Target, an OmpA family protein from Amaricoccus: ACKPRRRRLARAPIAFAPGSAELAAESGAVLDEVATALGACPDVALEIGGHTDSEGSESGNQQLSQRRAEAVLAALRERGLALPQATARGYGESRPVADNGTAEGRAQNRRIAFSPLQAEGDEEGSGDGPQ

Starting minibinder, 71 residues: QSYKEKAEKAEKKLKEYMKNPDPKNYQEVLYLYNRYEKYNKKLGNDSPEVKKFIKSAKKFIEELKKKYEAQ

In silico complex, binder last:
């Protein structure tokens, strides 16, 4: 099975305009690097996960994170990747990696994560439906 | 539901994890802590009881993180 260099995909920051799903201009170079890595594995099963800090409403953060993940997937496809098994999923504030009580922690939580999906798990079970 | 209900649910679940520490639960513990803090802040609830619990939970999270990253 084809496995991209996943240990390096999530290291580059992908930036957006404030409160927006509009990719910042500096994200282009990062997206070029991601697209190059994924080009070796065009059929990889991949989740592009959007995450926020906890400022604002839960529903607003869910919507924003979903739109940001979708924007990243679209930007990769614009670079010539088909990615037929890639998904974009917003997690809002539900998957923190740091304390939202500090500016440093909030910056760590505001992120895009690339997660290769396991082949034997085509079905994730009875989790919440897409929304 | 209400901010109060959300804070109370987070506190209850977080206390359950604190009684039975398991590094596998680190991310869920961190999520519950962040919810407790967020919703008490939205309520303006900075009572001594809330401050004491936040301090205790932060210490628990720091210790759990060390075990989570070591394993």
């Amino acid at each position: 099975a084809c496995k991209p260099r996943r240990r390096r995909l999530a290291r580059a920051p992908i930036a957006f305009a404030p409160g927006s799903a509009e990719l910042a201009a500096e994200s282009g170079a990062v997206l070029d690097e991601v697209a190059t890595a994924l080009g070796a594995c065009p059929d990889v099963a991949l989740e592009i996960g959007g995450h926020t800090d906890s400022e604002g409403s839960e529903s607003g953060n869910q919507q924003l994170s979903q739109r940001r993940a979708e924007a990243v997937l679209a930007a990769l496809r614009e670079r010539g990747l088909a990615l037929p098994q890639a998904t974009a999923r917003g997690y809002g504030e539900s998957r923190p990696v740091a304390d939202n009580g500090t500016a440093e922690g909030r910056a760590q939580n505001r992120r895009i994560a690339f997660s290769p999906l396991q082949a034997e798990g085509d079905e994730e079970g009875s989790g919440d439906g897409p929304q | 539901q209400s901010y109060k209900e959300k804070a109370e649910k987070a506190e209850k679940k977080l206390k359950e994890y604190m009684k039975n520490p398991d590094p596998k639960n680190y991310q869920e513990v961190l999520y519950l802590y962040n919810r407790y803090e967020k919703y008490n802040k939205k309520l303006g609830n900075d009572s001594p009881e809330v401050k004491k619990f936040i301090k205790s939970a932060k210490k628990f999270i720091e210790e759990l993180k060390k075990k989570y990253e070591a394993q």

The target site is mostly loop, spanning Ser54, Gly56, Ser57 and the stretch from Glu93 to Gly101, with Glu58 in a helix and Arg111 in a strand. The binder meets it with helix 2, where all mutations lie unless noted. The baseline is the best design so far. Every structure and outcome here is computed, not measured.

## Trial 1: Position 35

Problem: R35H: keep or toss?

Solution: Toss; predicted binding worsens. The binder's Arg35 forms a salt bridge with target Glu58, and with histidine the complex cannot be modelled reliably. Shorter and mostly uncharged, histidine is probably a poor partner for that carboxylate.

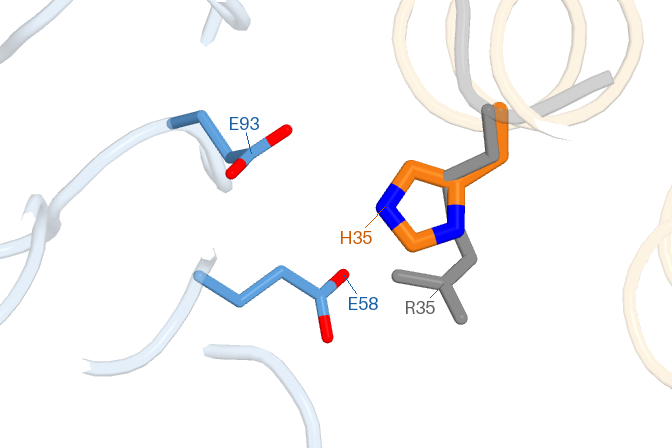
R35H near target Glu58 and Glu93, with the old side chain gray, the new one orange and target residues blue. These views use one predicted model apiece and draw its polar contacts as dashes; the discussion ignores those that don't recur across predictions.

## Trial 2: Positions 27, 31 and 33

Problem: Is Q27E/Y31V/Y33N harmful or helpful?

Solution: Very harmful, the prediction suggests. In the baseline, Gln27 hydrogen-bonds to the target's Pro96 backbone, Tyr31 rests against target Ser94 and Pro96, and Tyr33 grazes target Asp99. The mutant has no dependable placement. Glutamate cannot donate a hydrogen bond as glutamine does, and valine covers less than a ring, but neither is tested alone.

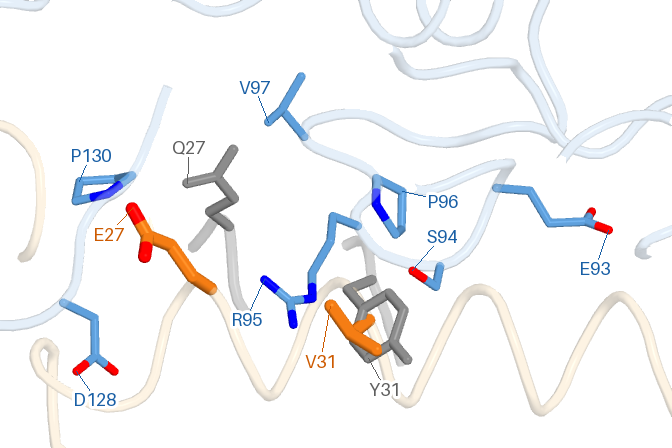
Y31V and Q27E beside target residues Glu93 to Val97.

## Trial 3: Positions 6, 31 and 42

Problem: What's the binding verdict on K6R/Y31W/K42E?

Solution: Unfavorable: much weaker predicted binding, with no trustworthy pose. The binder's Lys6, in helix 1, only brushes target Glu58, and Lys42 has no lasting contact. Suspicion therefore falls on tryptophan, which may fit poorly against target Ser94 and Pro96, though the charge reversal at 42 could also matter.

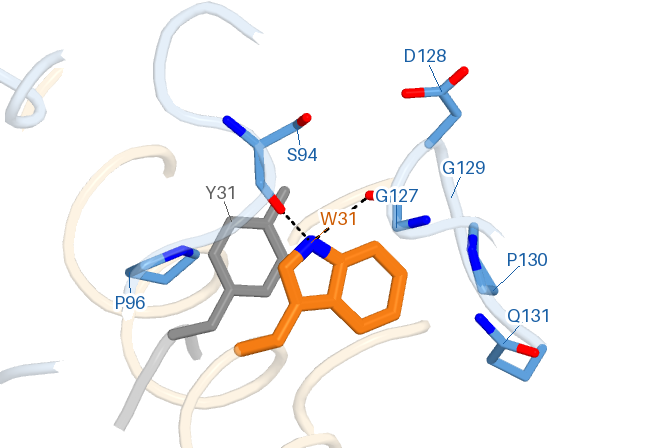
Y31W with target Ser94, Pro96 and Gly127 to Gln131.

## Trial 4: Positions 6 and 31

Problem: Before I order K6L/Y31M, tell me: does it hurt binding?

Solution: Yes, predicted binding suffers badly, and the binder's placement becomes uncertain. Flexible methionine may not replace the flat face that Tyr31 offers target Pro96, although the loss of the binder's Lys6 clouds the comparison.

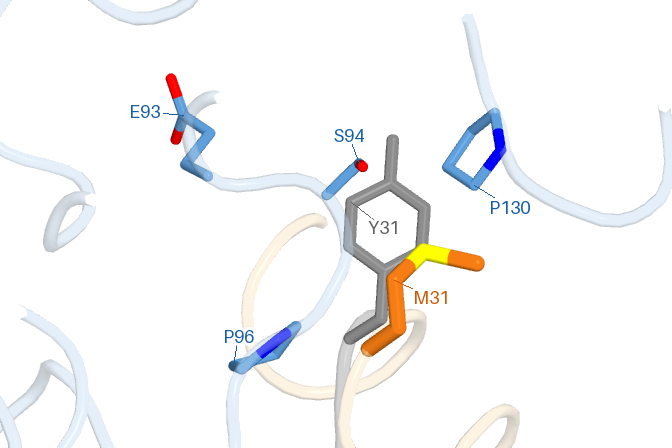
Y31M near target Glu93, Ser94 and Pro96.

## Trial 5: Positions 34 and 57

Problem: N34S/A57L: keep or toss?

Solution: Keep; predicted binding improves, and both mutations enter the baseline. The binder's Asn34 hydrogen-bonds to the backbone of target Ala98 and Asn100, while the smaller Ser34 bonds just to Asn100. Position 57, in helix 3, makes no regular target contact with either side chain. Serine may fit the loop more easily, or leucine may steady the binder's fold; the contacts do not decide.

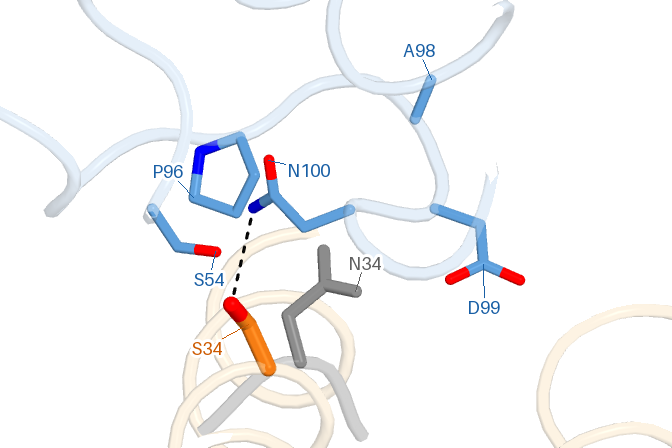
N34S among target Ser54, Ala98, Asp99 and Asn100.

## Trial 6: Positions 26, 30 and 39

Problem: Is Y26F/L30M/Y39L harmful or helpful?

Solution: Harmful, according to the model. The binder's Leu30 lies across target Pro96, Val97 and Ala98, whereas methionine holds only Ala98. Leu39 loses the tyrosine's hydrogen bond to target Glu58, and Phe26 gives up a faint touch on target Val97. The binder's Gln27 and Tyr31 also let go of the target's Pro96 backbone and Glu93, respectively. A new bond from Tyr33 to target Asp99 apparently cannot compensate.

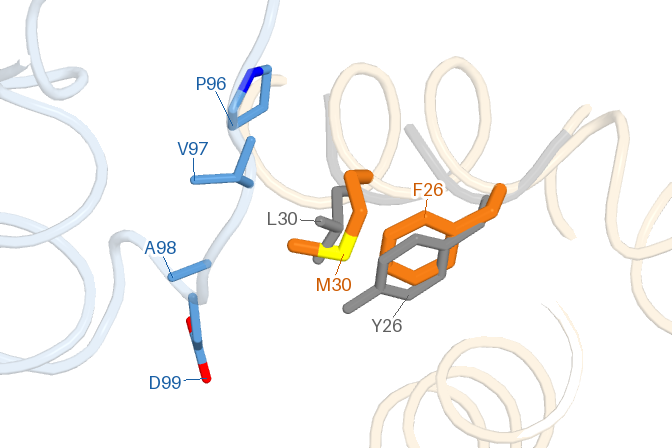
L30M and Y26F beside target Pro96 to Asp99.

## Trial 7: Positions 28, 30 and 35

Problem: What's the binding verdict on E28A/L30I/R35K?

Solution: Unfavorable: predicted binding is far weaker, and no reliable complex emerges. The binder's Glu28 has no persistent contact to lose. Isoleucine branches nearer the backbone than leucine and may sit badly on target Pro96 to Ala98, while lysine lacks arginine's forked tip for gripping target Glu58. Any of the three could contribute.

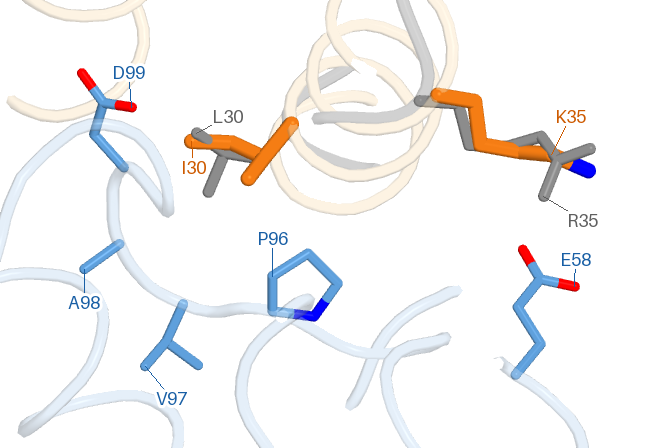
L30I and R35K with target Glu58 and Pro96 to Asp99.

## Trial 8: Positions 28 and 37

Problem: Would ordering E28I/E37K cost me binding?

Solution: Yes, a great deal, by prediction. The binder's Glu37 sits near the like-charged target Asp99, and lysine turns that repulsion into a salt bridge. Position 28 stays clear of the target before and after. The contacts do not explain the loss, so an attractive new charge pair is no guarantee.

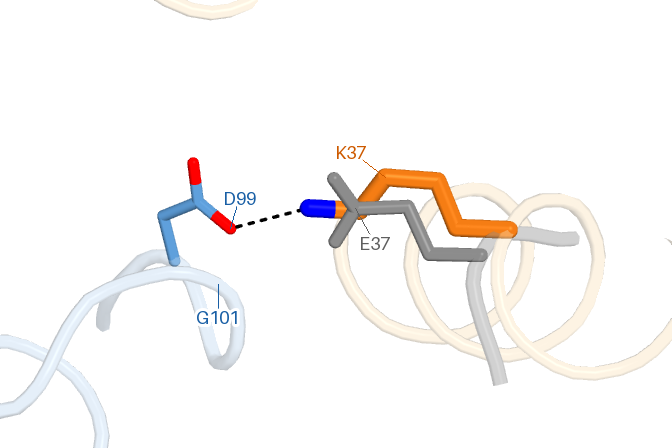
E37K near target Asp99 and Gly101.

## Trial 9: Positions 34, 35 and 38

Problem: S34A/R35I/K38R: keep or toss?

Solution: Toss; predicted binding worsens sharply, leaving the pose unresolved. Alanine lacks the hydroxyl that bonds to target Asn100, and isoleucine cannot pair with target Glu58. The binder's Lys38 bonds to the backbone of target Ser54 and Gly56 while forming a salt bridge with Glu93, an arrangement that bulkier arginine may not fit. The blame cannot be divided.

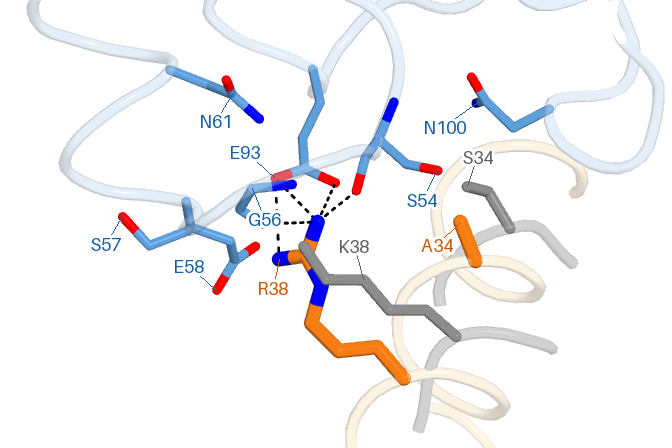
K38R and S34A with target Ser54, Gly56, Glu93 and Asn100.

## Trial 10: Positions 35 and 38

Problem: Is R35H/K38Q harmful or helpful?

Solution: Very harmful, as modelled. The binder's His35 touches target Glu58 and hydrogen-bonds to Glu93, and Gln38 keeps only the bond to the target's Ser54 backbone. The binder shifts, bringing its Tyr31 onto target Glu58 and parting Ser34 from target Asn100. The salt bridges are gone, and neutral hydrogen bonds seem a poor substitute on this acidic patch.

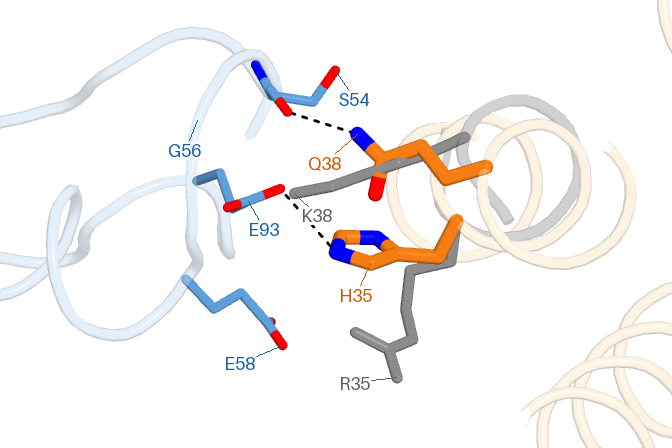
K38Q and R35H near target Ser54, Gly56, Glu58 and Glu93.

## Trial 11: Position 31

Problem: What's the binding verdict on Y31F?

Solution: Favorable: stronger predicted binding, so Phe31 joins the baseline. Like tyrosine, it nestles against target Glu93, Ser94 and Pro96, and the binder's Tyr39 now also leans on target Glu58. Only the hydroxyl is removed, which suggests that the ring does the work and that the polar tip is a burden here.

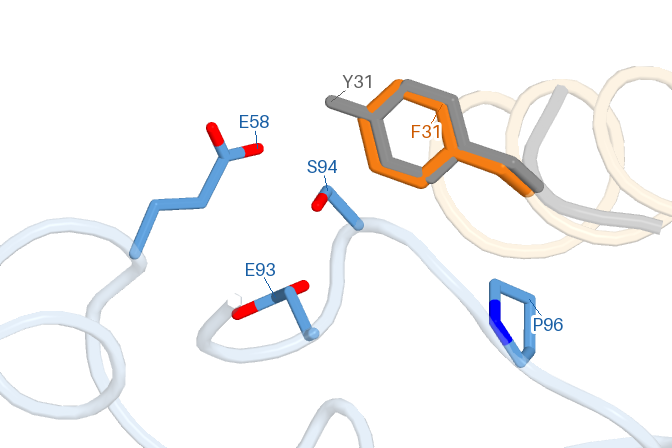
Y31F with target Glu58, Glu93, Ser94 and Pro96.

## Trial 12: Positions 27 and 30

Problem: If Q27Y/L30W goes on the order sheet, does binding suffer?

Solution: Yes, severely, in the prediction. The binder's Gln27 bonds to the backbone of target Arg95 and Pro96; tyrosine abandons this for contact with target Val97 and Pro130. Trp30 trades target Val97 for Asp99. Binder Lys58 gains a salt bridge to target Asp99, but Ser34 loses a bond to target Ser54, and Tyr39 stops leaning on target Glu58. The large rings probably keep the helix from seating closely.

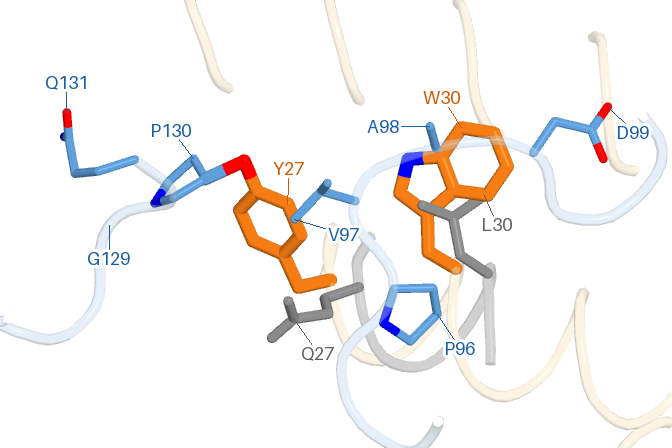
Q27Y and L30W beside target Pro96 to Asp99 and Pro130.

## Trial 13: Positions 6 and 31

Problem: K6H/F31M: keep or toss?

Solution: Toss; computed binding drops steeply. The binder's Met31 still reaches target Ser94 and Pro96 but misses Glu93, and Gln27 loses its bond to the target's Arg95 backbone. His6 gives up a marginal contact with target Glu58. As in trial 4, the missing ring is a plausible cause, but position 6 changes too.

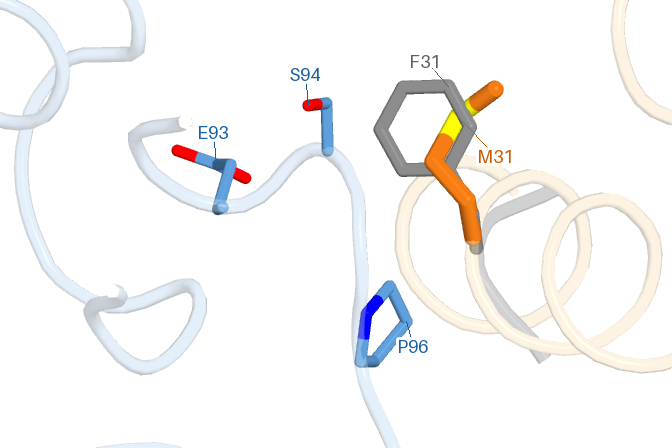
F31M near target Glu93, Ser94 and Pro96.

## Trial 14: Positions 9, 25 and 37

Problem: Is K9E/N25D/E37L harmful or helpful?

Solution: Helpful, the model indicates, and all three are carried forward. The binder's Leu37 just skims target Asp99 and Gly101, removing the repulsion between glutamate and Asp99. That relief may outweigh the loss of Ser34's bond to target Ser54. Positions 9, in helix 1, and 25 make no sustained target contact, yet they may share the credit.

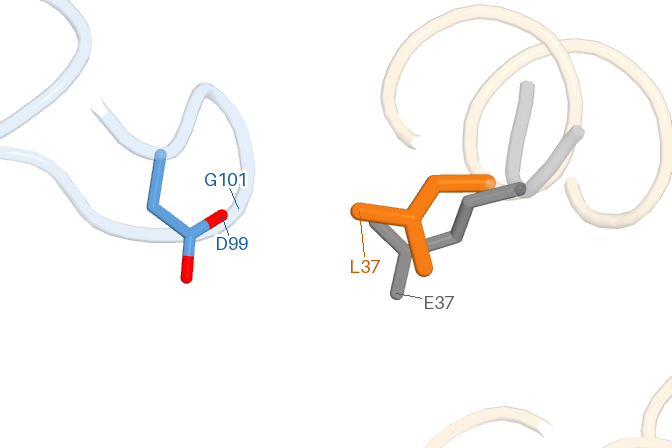
E37L beside target Asp99 and Gly101.

## Trial 15: Positions 6, 30 and 34

Problem: What's the binding verdict on K6H/L30Y/S34H?

Solution: Unfavorable: much weaker binding is expected. The binder's Tyr30 keeps leucine's contacts and adds bonds to the backbone of target Ala98 and Asp99. His34 touches target Pro96 and Asn100 but loses serine's hydrogen bond, while position 6 remains uninvolved. The binder moves, and Gln27 releases the target's Arg95 and Pro96 backbone. The added bulk likely displaces the helix.

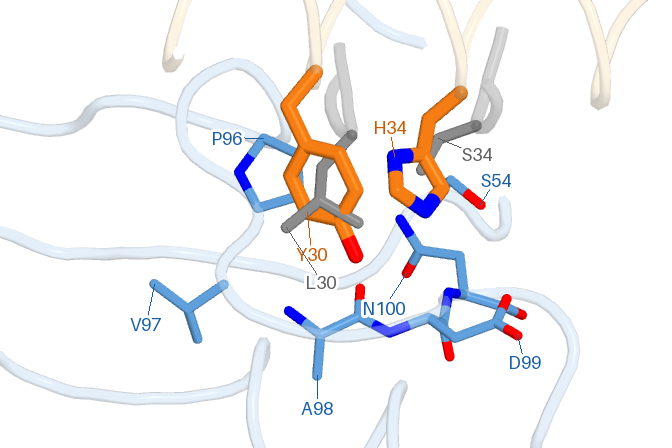
L30Y and S34H with target Ser54 and Pro96 to Asn100.

## Trial 16: Positions 35 and 38

Problem: Before I order R35H/K38L, does it hurt binding?

Solution: Yes, predicted binding falls heavily, and no convincing pose is found. The binder loses the charges that pair with target Glu58 and Glu93, and leucine's side chain cannot hydrogen-bond to the target's Ser54 and Gly56 backbone. R35H alone costs less in trial 1, albeit on an earlier baseline, suggesting that Lys38 matters in its own right.

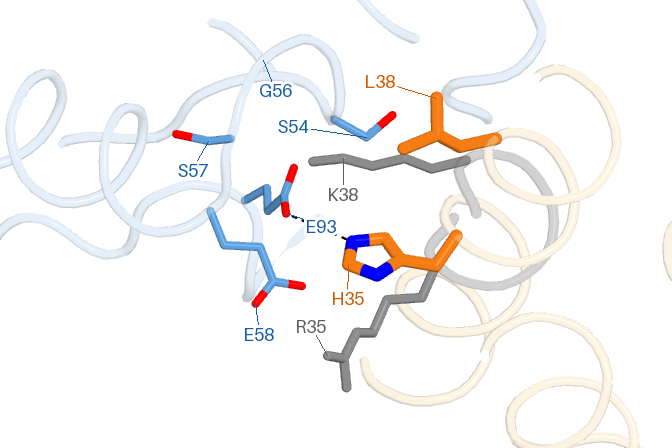
K38L and R35H near target Ser54, Gly56, Glu58 and Glu93.

## What the target wants

The best design comes from trial 14 and carries K9E/N25D/Y31F/N34S/E37L/A57L. Its interface is modelled with confidence, and its predicted binding is far better than the starting design's.

Final sequence: QSYKEKAEEAEKKLKEYMKNPDPKDYQEVLFLYSRYLKYNKKLGNDSPEVKKFIKSLKKFIEELKKKYEAQ

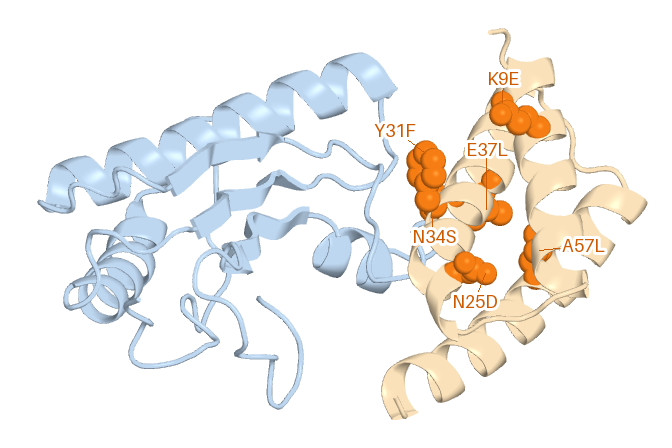
The whole final complex, with the target pale blue, the binder pale orange and side chains that differ from the start as orange spheres.

The predictions favor a helix with a snug, mostly nonpolar patch for the target's loop. Leu30 covers target Pro96 to Ala98, and Phe31 lays a plain aromatic ring against target Glu93, Ser94 and Pro96. On either side, Gln27 bonds to the target's Arg95 and Pro96 backbone, and a small, polar Ser34 bonds to target Asn100.

For the acidic patch, they favor positive charge: Arg35 for target Glu58, and Lys38 for target Glu93 and the Ser54 and Gly56 backbone. The binder's Tyr39 adds a hydroxyl for Glu58. At binder position 37, near target Asp99, the favored design has neutral leucine.

The predictions discourage neutralizing binder positions 35 and 38, putting large rings at 27, 30 or 34, and replacing the ring at 31 with valine, methionine or tryptophan. Only R35H and Y31F are tested alone, so the other preferences are inferred from combined mutations.